Designing a minibinder against a Solirubrobacterales acyltransferase

The target is an acyltransferase from Solirubrobacterales, or possibly one domain of it.

Target sequence: MDLRRRIVARRFRSSIERHVRPAAFGAYGSGTVVHPPLHAPRREDVQVGDSTYVLSGAQLLTGGSGGGSTGRITVGSGTYLGRDLTIVAHELVEIGDDVMGSDRLYLADTELIPGPDGPVPSTPRPVRIGAGVFLGTGAMVLPGVTVGARSLVAAGAVVDRDVPPNAVVAGNPARVVRRFDPGAGGWVQPARD

Starting binder, 63 residues in three helices: MLSKAQRELAEVNRELQNGEIASPKEYFEKVEDVVMNSDDEEMKKEYREMEKFAKKLLKQWEQ

Modelled complex:
């Protein structure tokens, strides 16, 4: 490589180091920005749609589900994810379109369980975040959970079960505190039964 | 030690948990009021960066 190519490579790398290099990802959409630092050892297992922002400090971890296969992380289009995101996907963590996530989110399709030689990962159960969802600061979504579309997950919520669409959930463990009722034309407290 | 703005946001979150906030729109209005009336310029900057996404969500949630 001659000197001119080395200089161009340095300028290209400098520009890319404000934004993570797109070519390493399984998919990286138009207008998408992933801010460094990023810890994603298997970026080929990560797909990101168009016009999506992932702020600095993300950890995107994929592992084998056994038999040598690895998990997948998919993030849709028009989505914003805050600083210090952690995703652990031994099978699948899927984030839809138009999701707005705040800082310090934790989404994992597996958890450590006791084993004969210390903790081992559980059998993964996919996590799915529907379109138009808000995830508040420090929210955690646990294995096997689907968060239905157009729902709000409050800050600090620990979501250990499915969230229906058009719902507000809060607390640890998270419970529905409001639901959209088309018949009432608005948001109502959930039925007690 | 939490700042004044951080304490006020924690109170808004507690109101949400207690079912005292009637809608996502009211929730975001309360959050915006706390952030924009604070002297925390970093918090304000972050909110402005997120604002277009927040407006998009509110439109989807109102119909």
């Amino acid at each position: 490589m001659d000197l001119r190519r080395r200089i161009v490579a340095r300028r290209f790398r400098s520009s890319i180091e404000r934004h993570v290099r797109p070519a390493a990802f399984g998919a990286y959409g138009s207008g998408t920005v992933v801010h460094p630092p990023l810890h994603a050892p298997r970026r080929e297992d990560v797909q990101v749609g168009d016009s999506t922002y992932v702020l600095s400090g993300a950890q995107l971890l994929t592992g084998g589900s056994g038999g040598g296969s690895t998990g997948r992380i998919t993030v849709g289009s028009g989505t914003y994810l805050g600083r210090d995101l952690t995703i652990v996907a031994h099978e699948l963590v899927e984030i839809g379109d138009d999701v707005m996530g705040s800082d310090r989110l934790y989404l994992a399709d597996t958890e450590l369980i006791p084993g004969p030689d210390g903790p081992v990962p559980s059998t993964p159960r996919p996590v799915r975040i529907g379109a138009g969802v808000f995830l508040g600061t420090g929210a955690m979504v646990l294995p096997g959970v689907t968060v239905g579309a157009r729902s709000l997950v409050a800050a600090g919520a620990v979501v250990d079960r499915d969230v229906p669409p058009n719902a507000v959930v809060a607390g640890n463990p998270a419970r529905v505190v409001r639901r959209f009722d088309p018949g009432a034309g608005g948001w109502v407290q959930p039925a007690r039964d | 030690m939490l700042s004044k703005a951080q304490r006020e946001l924690a109170e808004v979150n507690r109101e949400l948990q207690n079912g005292e906030i009637a809608s996502p729109k009211e929730y975001f209005e309360k959050v915006e009021d706390v952030v924009m009336n604070s002297d925390d310029e970093e918090m304000k900057k972050e909110y402005r960066e997120m604002e277009k996404f927040a407006k998009k969500l509110l439109k989807q949630w109102e119909q």

The site combines target strand residues, including V168, A170, R178 and W187, with loop residues such as Y80, D98, M100, F134 and L152. All structures and binding outcomes here are computed, not measured. Each variant is compared with the parent sequence, the best design so far. Substituted residues are always the binder's, and their contact partners the target's.

1. Q: Q17 in helix 1 touches target A170 and G171; F53 in helix 3 touches target Y53, G78, Y80 and M100. Is the Q17→A, F53→Y variant a stronger or weaker binder than its parent? A: Much weaker, by prediction. Alanine only grazes the target, while the new tyrosine hydrogen-bonds to the target S51 backbone and leaves M100. Lost contact at 17 may be responsible, but this variant cannot separate the two.

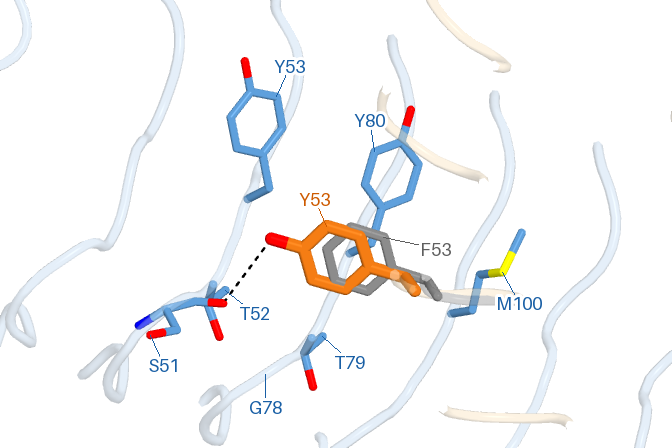
F53→Y near target S51, Y53 and Y80, with the old side chain gray, the new orange and target residues blue. Dashes in these pictures mark polar contacts in a single prediction; a bond that most other predictions lack is treated as absent in the text.

2. Q: Loop residue S23 rests on target W187; E49 in helix 3 has no steady partner. With S23→V and E49→K, is binding tightened or loosened? A: Loosened, in the model. Valine still meets W187 and lysine finds no partner, but binder G19 loses its backbone hydrogen bond to target R178, hinting at a displaced loop.

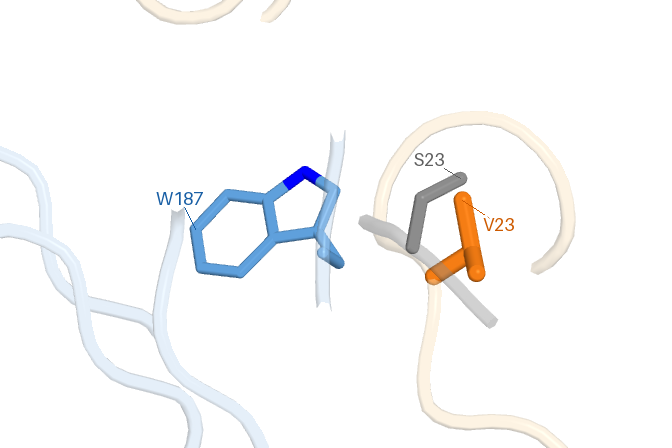
S23→V beside target W187.

3. Q: Y27 in helix 2 lies against target L152. Does Y27→V weaken the interaction? A: Yes, it is predicted to. Valine still reaches L152, but binder P24 no longer does. The smaller side chain probably fills this hydrophobic patch less well.

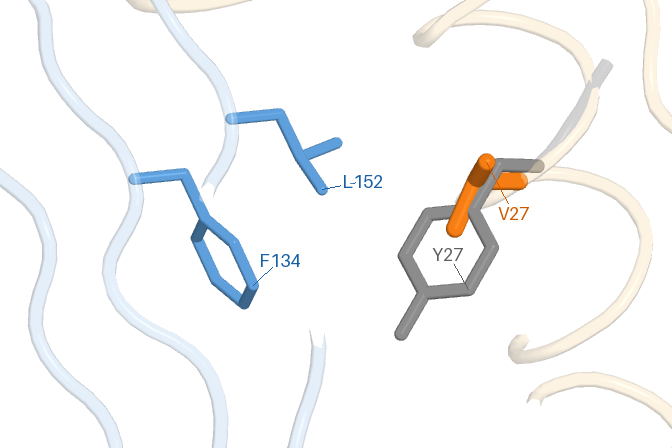
Y27→V with target F134 and L152.

4. Q: In helix 3, M50 touches target Y80 and M100, and L57 touches M100, G132 and F134. Do M50→E and L57→F improve complementarity? A: Yes, predicted binding improves, and this variant becomes the parent. Glutamate makes little contact, while phenylalanine keeps M100 and F134 and adds R150, S151 and L152. The larger ring plausibly fills the space better, though neither substitution is tested alone.

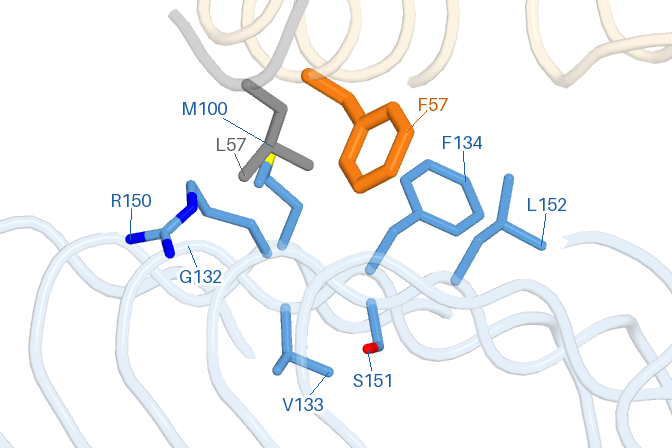
L57→F among target M100, F134, R150 and L152.

5. Q: Q17 still sits against target A170 and G171. Does Q17→A alone make a better or worse binder? A: A far worse one, as computed. Alanine scarcely reaches either residue, suggesting that glutamine's length is needed to cover this spot. This substitution could account for the first variant's loss.

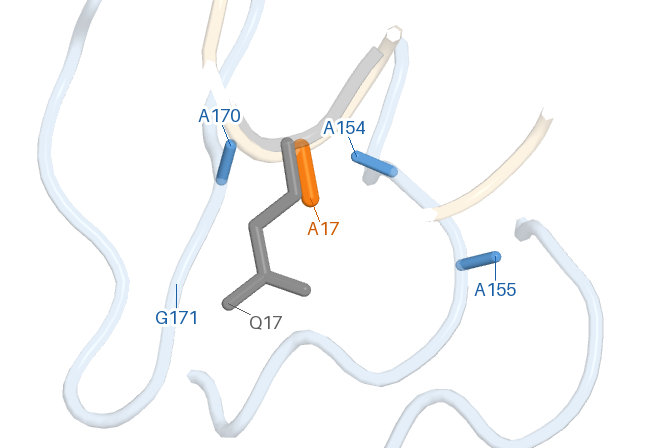
Q17→A near target A170 and G171, with the old binder laid onto the new pose.

6. Q: L16 in helix 1 contacts target V168, A170 and V177; the backbone of loop residue I21 bonds to R178. Would adopting L16→F and I21→P improve the design? A: No, a large predicted setback. Proline keeps the bond, but phenylalanine retains only V168, and binder P24 and Y27 leave target L152. The ring may be too bulky, or proline may strain the loop.

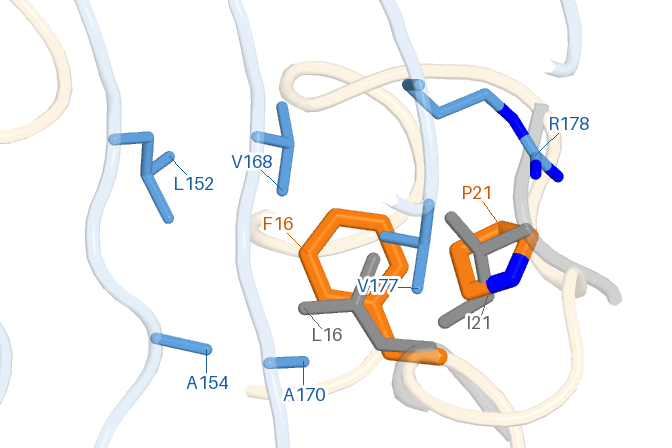
L16→F and I21→P near target V168, A170, V177 and R178.

7. Q: Loop residues G19 and A22 both hydrogen-bond to target R178 through their backbones. Is the G19→D, A22→E variant stronger or weaker? A: Far weaker, the model says. Aspartate gains a salt bridge to R178 and a hydrogen bond to Q189, but both backbone bonds disappear. The turn may depend on glycine's flexibility, which charge pairing would not replace.

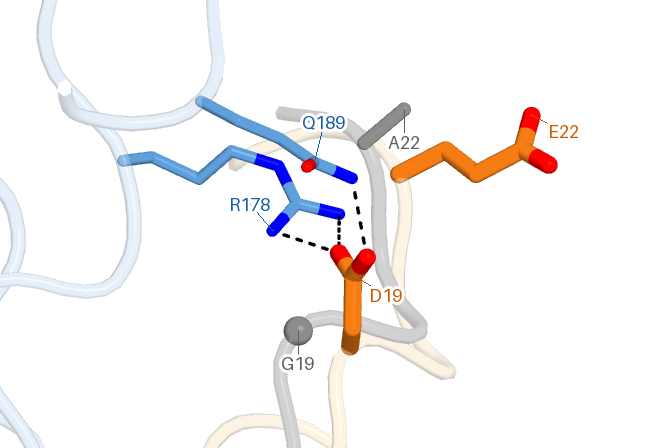
G19→D and A22→E with target R178 and Q189.

8. Q: K56 in helix 3 forms a salt bridge with target D98, bonds to the G78 backbone and touches M100. Does K56→F tighten or loosen binding? A: Predicted binding loosens sharply, and the model cannot place the binder reliably. Phenylalanine supplies neither the charge nor the hydrogen bond, a likely explanation.

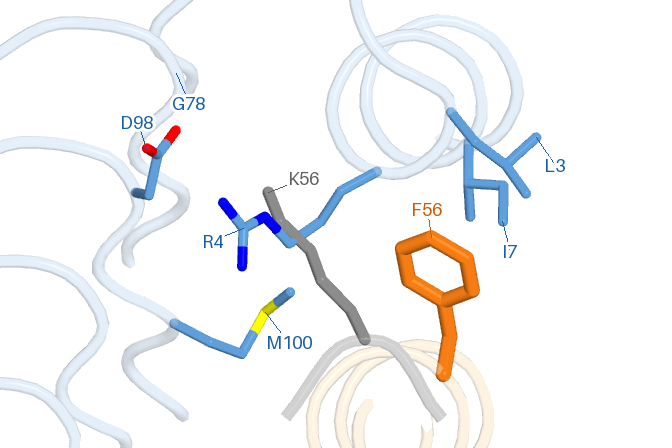
K56→F with target G78, D98 and M100.

9. Q: S23 leans on target W187, just before helix 2. Does S23→I weaken the interaction? A: Yes, greatly by prediction, with no dependable binding arrangement. Serine may cap the start of the helix, which isoleucine cannot do.

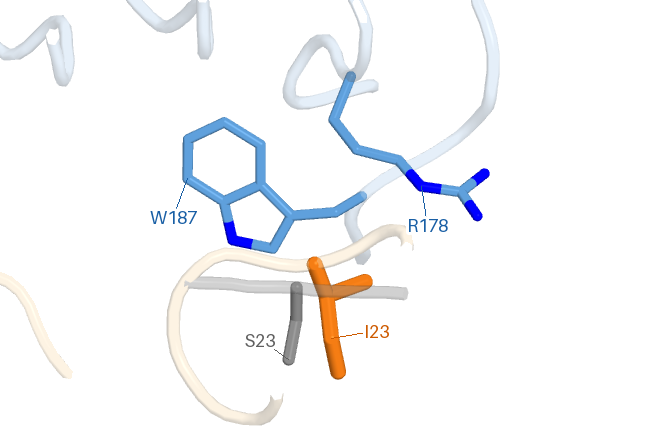
S23→I near target R178 and W187, with the variant laid onto the parent's pose.

10. Q: W61 in helix 3 now contacts target R150, N166, F180 and W187. Does W61→F improve complementarity? A: Yes, modelled binding improves, giving a new parent. Phenylalanine keeps the same partners, so the contacts do not explain the gain; perhaps the smaller ring fits more easily.

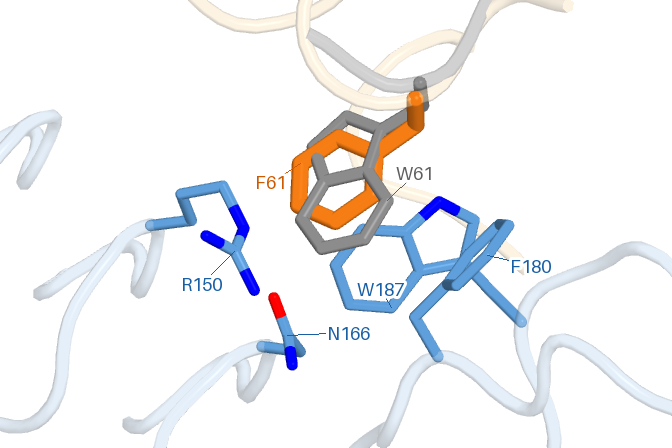
W61→F among target R150, N166, F180 and W187.

11. Q: A22 bonds to target R178, and P24 in helix 2 touches L152, V168 and W187; D40 and E42 lack steady partners. Do A22→K, P24→I, D40→E and E42→D make a better or worse binder? A: Much worse, by prediction. Lysine loses R178, isoleucine loses L152, and the acidic residues remain unpaired. Binder L16 and G19 also lose contacts, suggesting that the loop region shifts.

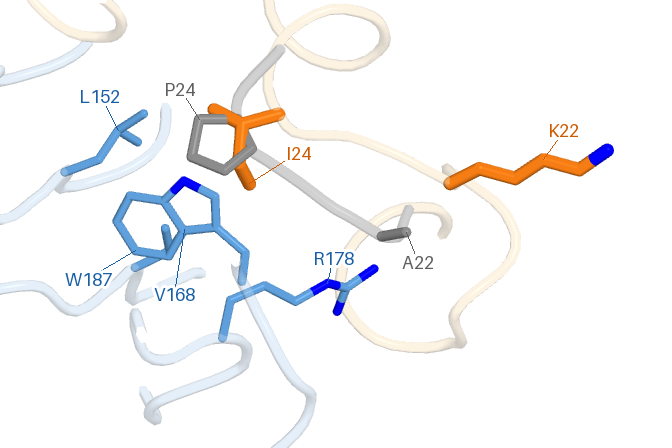
P24→I and A22→K near target L152, V168, R178 and W187.

12. Q: In helix 3, A54 grazes target F134, while Q60 touches R150 and bonds to the G132 backbone. Would A54→T and Q60→T improve the design? A: No, the predicted change is lateral, and the parent stays. T54 gains packing against F134, while T60 keeps R150 but loses the bond. These effects may cancel, or both be minor.

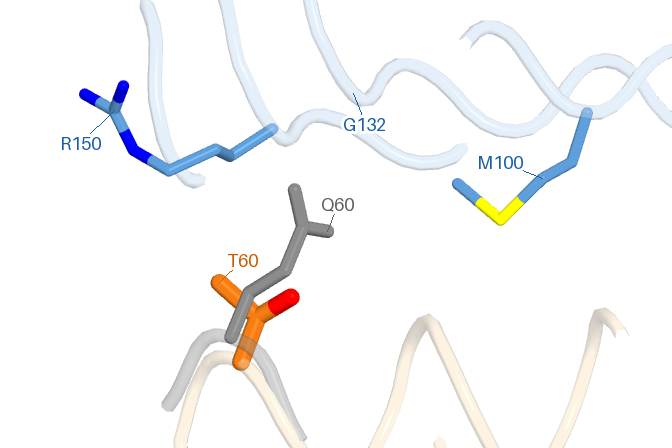
Q60→T with target G132 and R150.

13. Q: The parent retains S23 against target W187. Is the S23→L variant stronger or weaker? A: Considerably weaker, as modelled. Leucine touches W187, but binder I21 loses its bond to target R178 and P24 leaves L152. All three hydrophobic replacements accompany losses, consistent with serine shaping the loop.

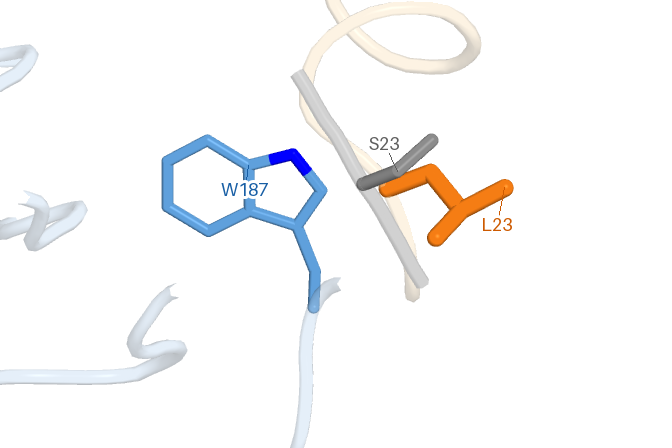
S23→L beside target W187.

14. Q: L16 covers target V168, A170 and V177, A22 bonds to R178, K56 pairs with D98, and F57 sits between M100 and L152. With L16→V, A22→R, K56→E and F57→W, is binding tightened or loosened? A: Greatly loosened in the prediction, with no trustworthy placement. Glutamate would repel D98 and tryptophan might crowd its pocket, but no single cause is isolated.

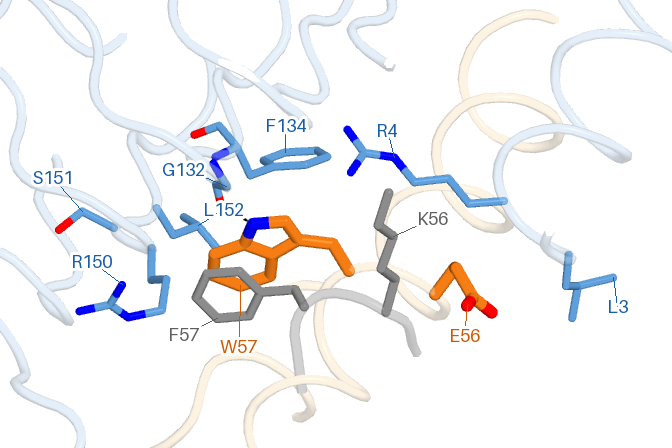
F57→W and K56→E near target F134, R150 and L152.

15. Q: Q17 touches target A170 and G171, K45 has no steady partner, E50 touches F134, and F61 contacts R150, N166, F180 and W187. Do Q17→L, K45→E, E50→M and F61→K weaken the interaction? A: Yes, the computed loss is large, and the binder sits differently. Leucine meets A155, glutamate grazes R18, methionine meets Y80, and lysine bonds to the G132 and R150 backbones. Losing the aromatic packing at 61 may contribute.

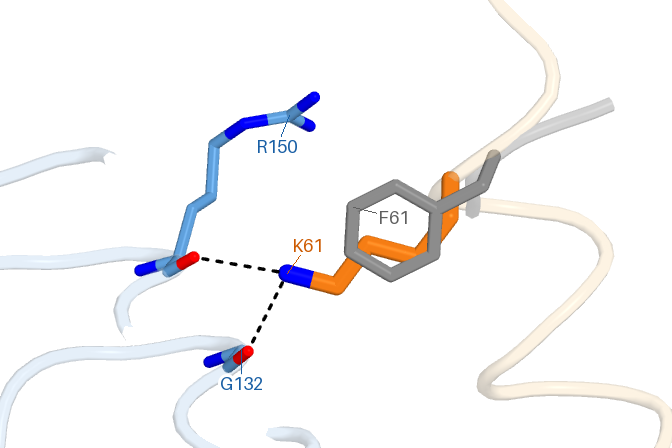
F61→K near target G132 and R150, with the old binder laid onto the new pose.

16. Q: In helix 3, E42 and Y47 lack steady partners, E46 lies near like-charged target D103, and F53 touches Y80, M100 and F134. Do E42→D, E46→H, Y47→W and F53→Y improve complementarity? A: Yes, predicted binding improves, and all four carry forward. Aspartate forms a salt bridge with target R83, histidine leans on R83, tyrosine keeps Y80 and M100, and tryptophan finds no partner. Better charge matching may help, although binder E50 now approaches D103 and the credit cannot be divided.

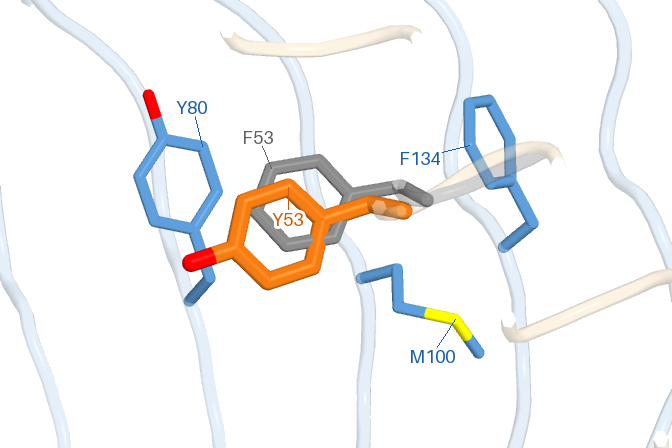
F53→Y with target Y80, M100 and F134.

17. Q: A22 bonds to target R178; F57 contacts M100, F134, R150, S151 and L152. Do A22→Q and F57→T make a better or worse binder? A: Far worse, by prediction, with the binder's position left uncertain. Small, polar threonine probably leaves the pocket underfilled, though glutamine could also disturb the loop.

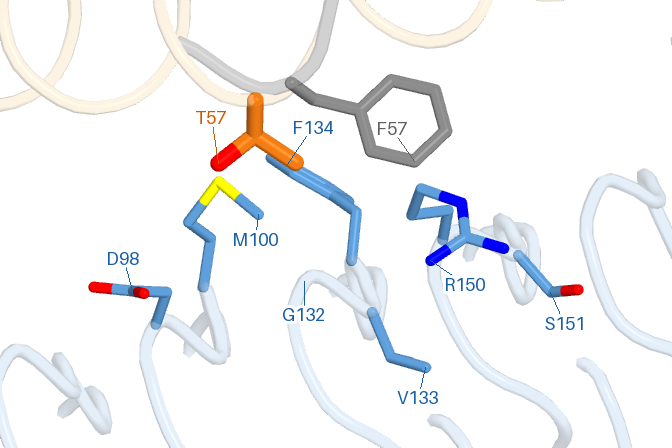
F57→T near target M100, F134 and R150, with the variant laid onto the parent's pose.

The best design is variant 16, predicted to bind far better than the start, with a confidently modelled interface. It carries E42→D, E46→H, Y47→W, M50→E, F53→Y, L57→F and W61→F.

Final sequence: MLSKAQRELAEVNRELQNGEIASPKEYFEKVEDVVMNSDDEDMKKHWREEEKYAKKFLKQFEQ

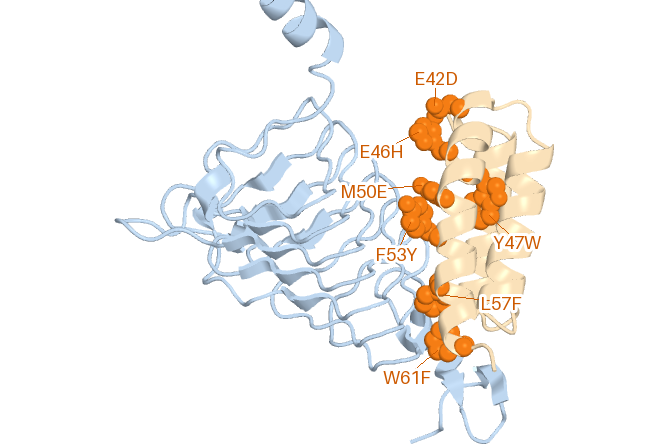
The final complex, with the target pale blue, the binder pale orange and side chains that differ from the start as orange spheres.

For this target, the predictions favor hydrophobic packing of the right size, flanked by polar anchors. In helix 3, they favor phenylalanine at 57 against target M100, F134 and L152, phenylalanine at 61 against F180 and W187, and lysine at 56 for D98. An aromatic at 53 covers target Y80 and M100, and aspartate at 42 with histidine at 46 appears to suit R83. Elsewhere, binder L16, Q17, P24 and Y27 cover the surface around target L152, V168 and A170, while the backbones of G19, I21 and A22 hold R178.

The predictions argue against shrinking binder 17 or 27, removing the positive charge at 56, or replacing S23 with a hydrophobic residue. Changes to 16, 19, 21, 22 and 24 also fare badly, though they are tested only in combination.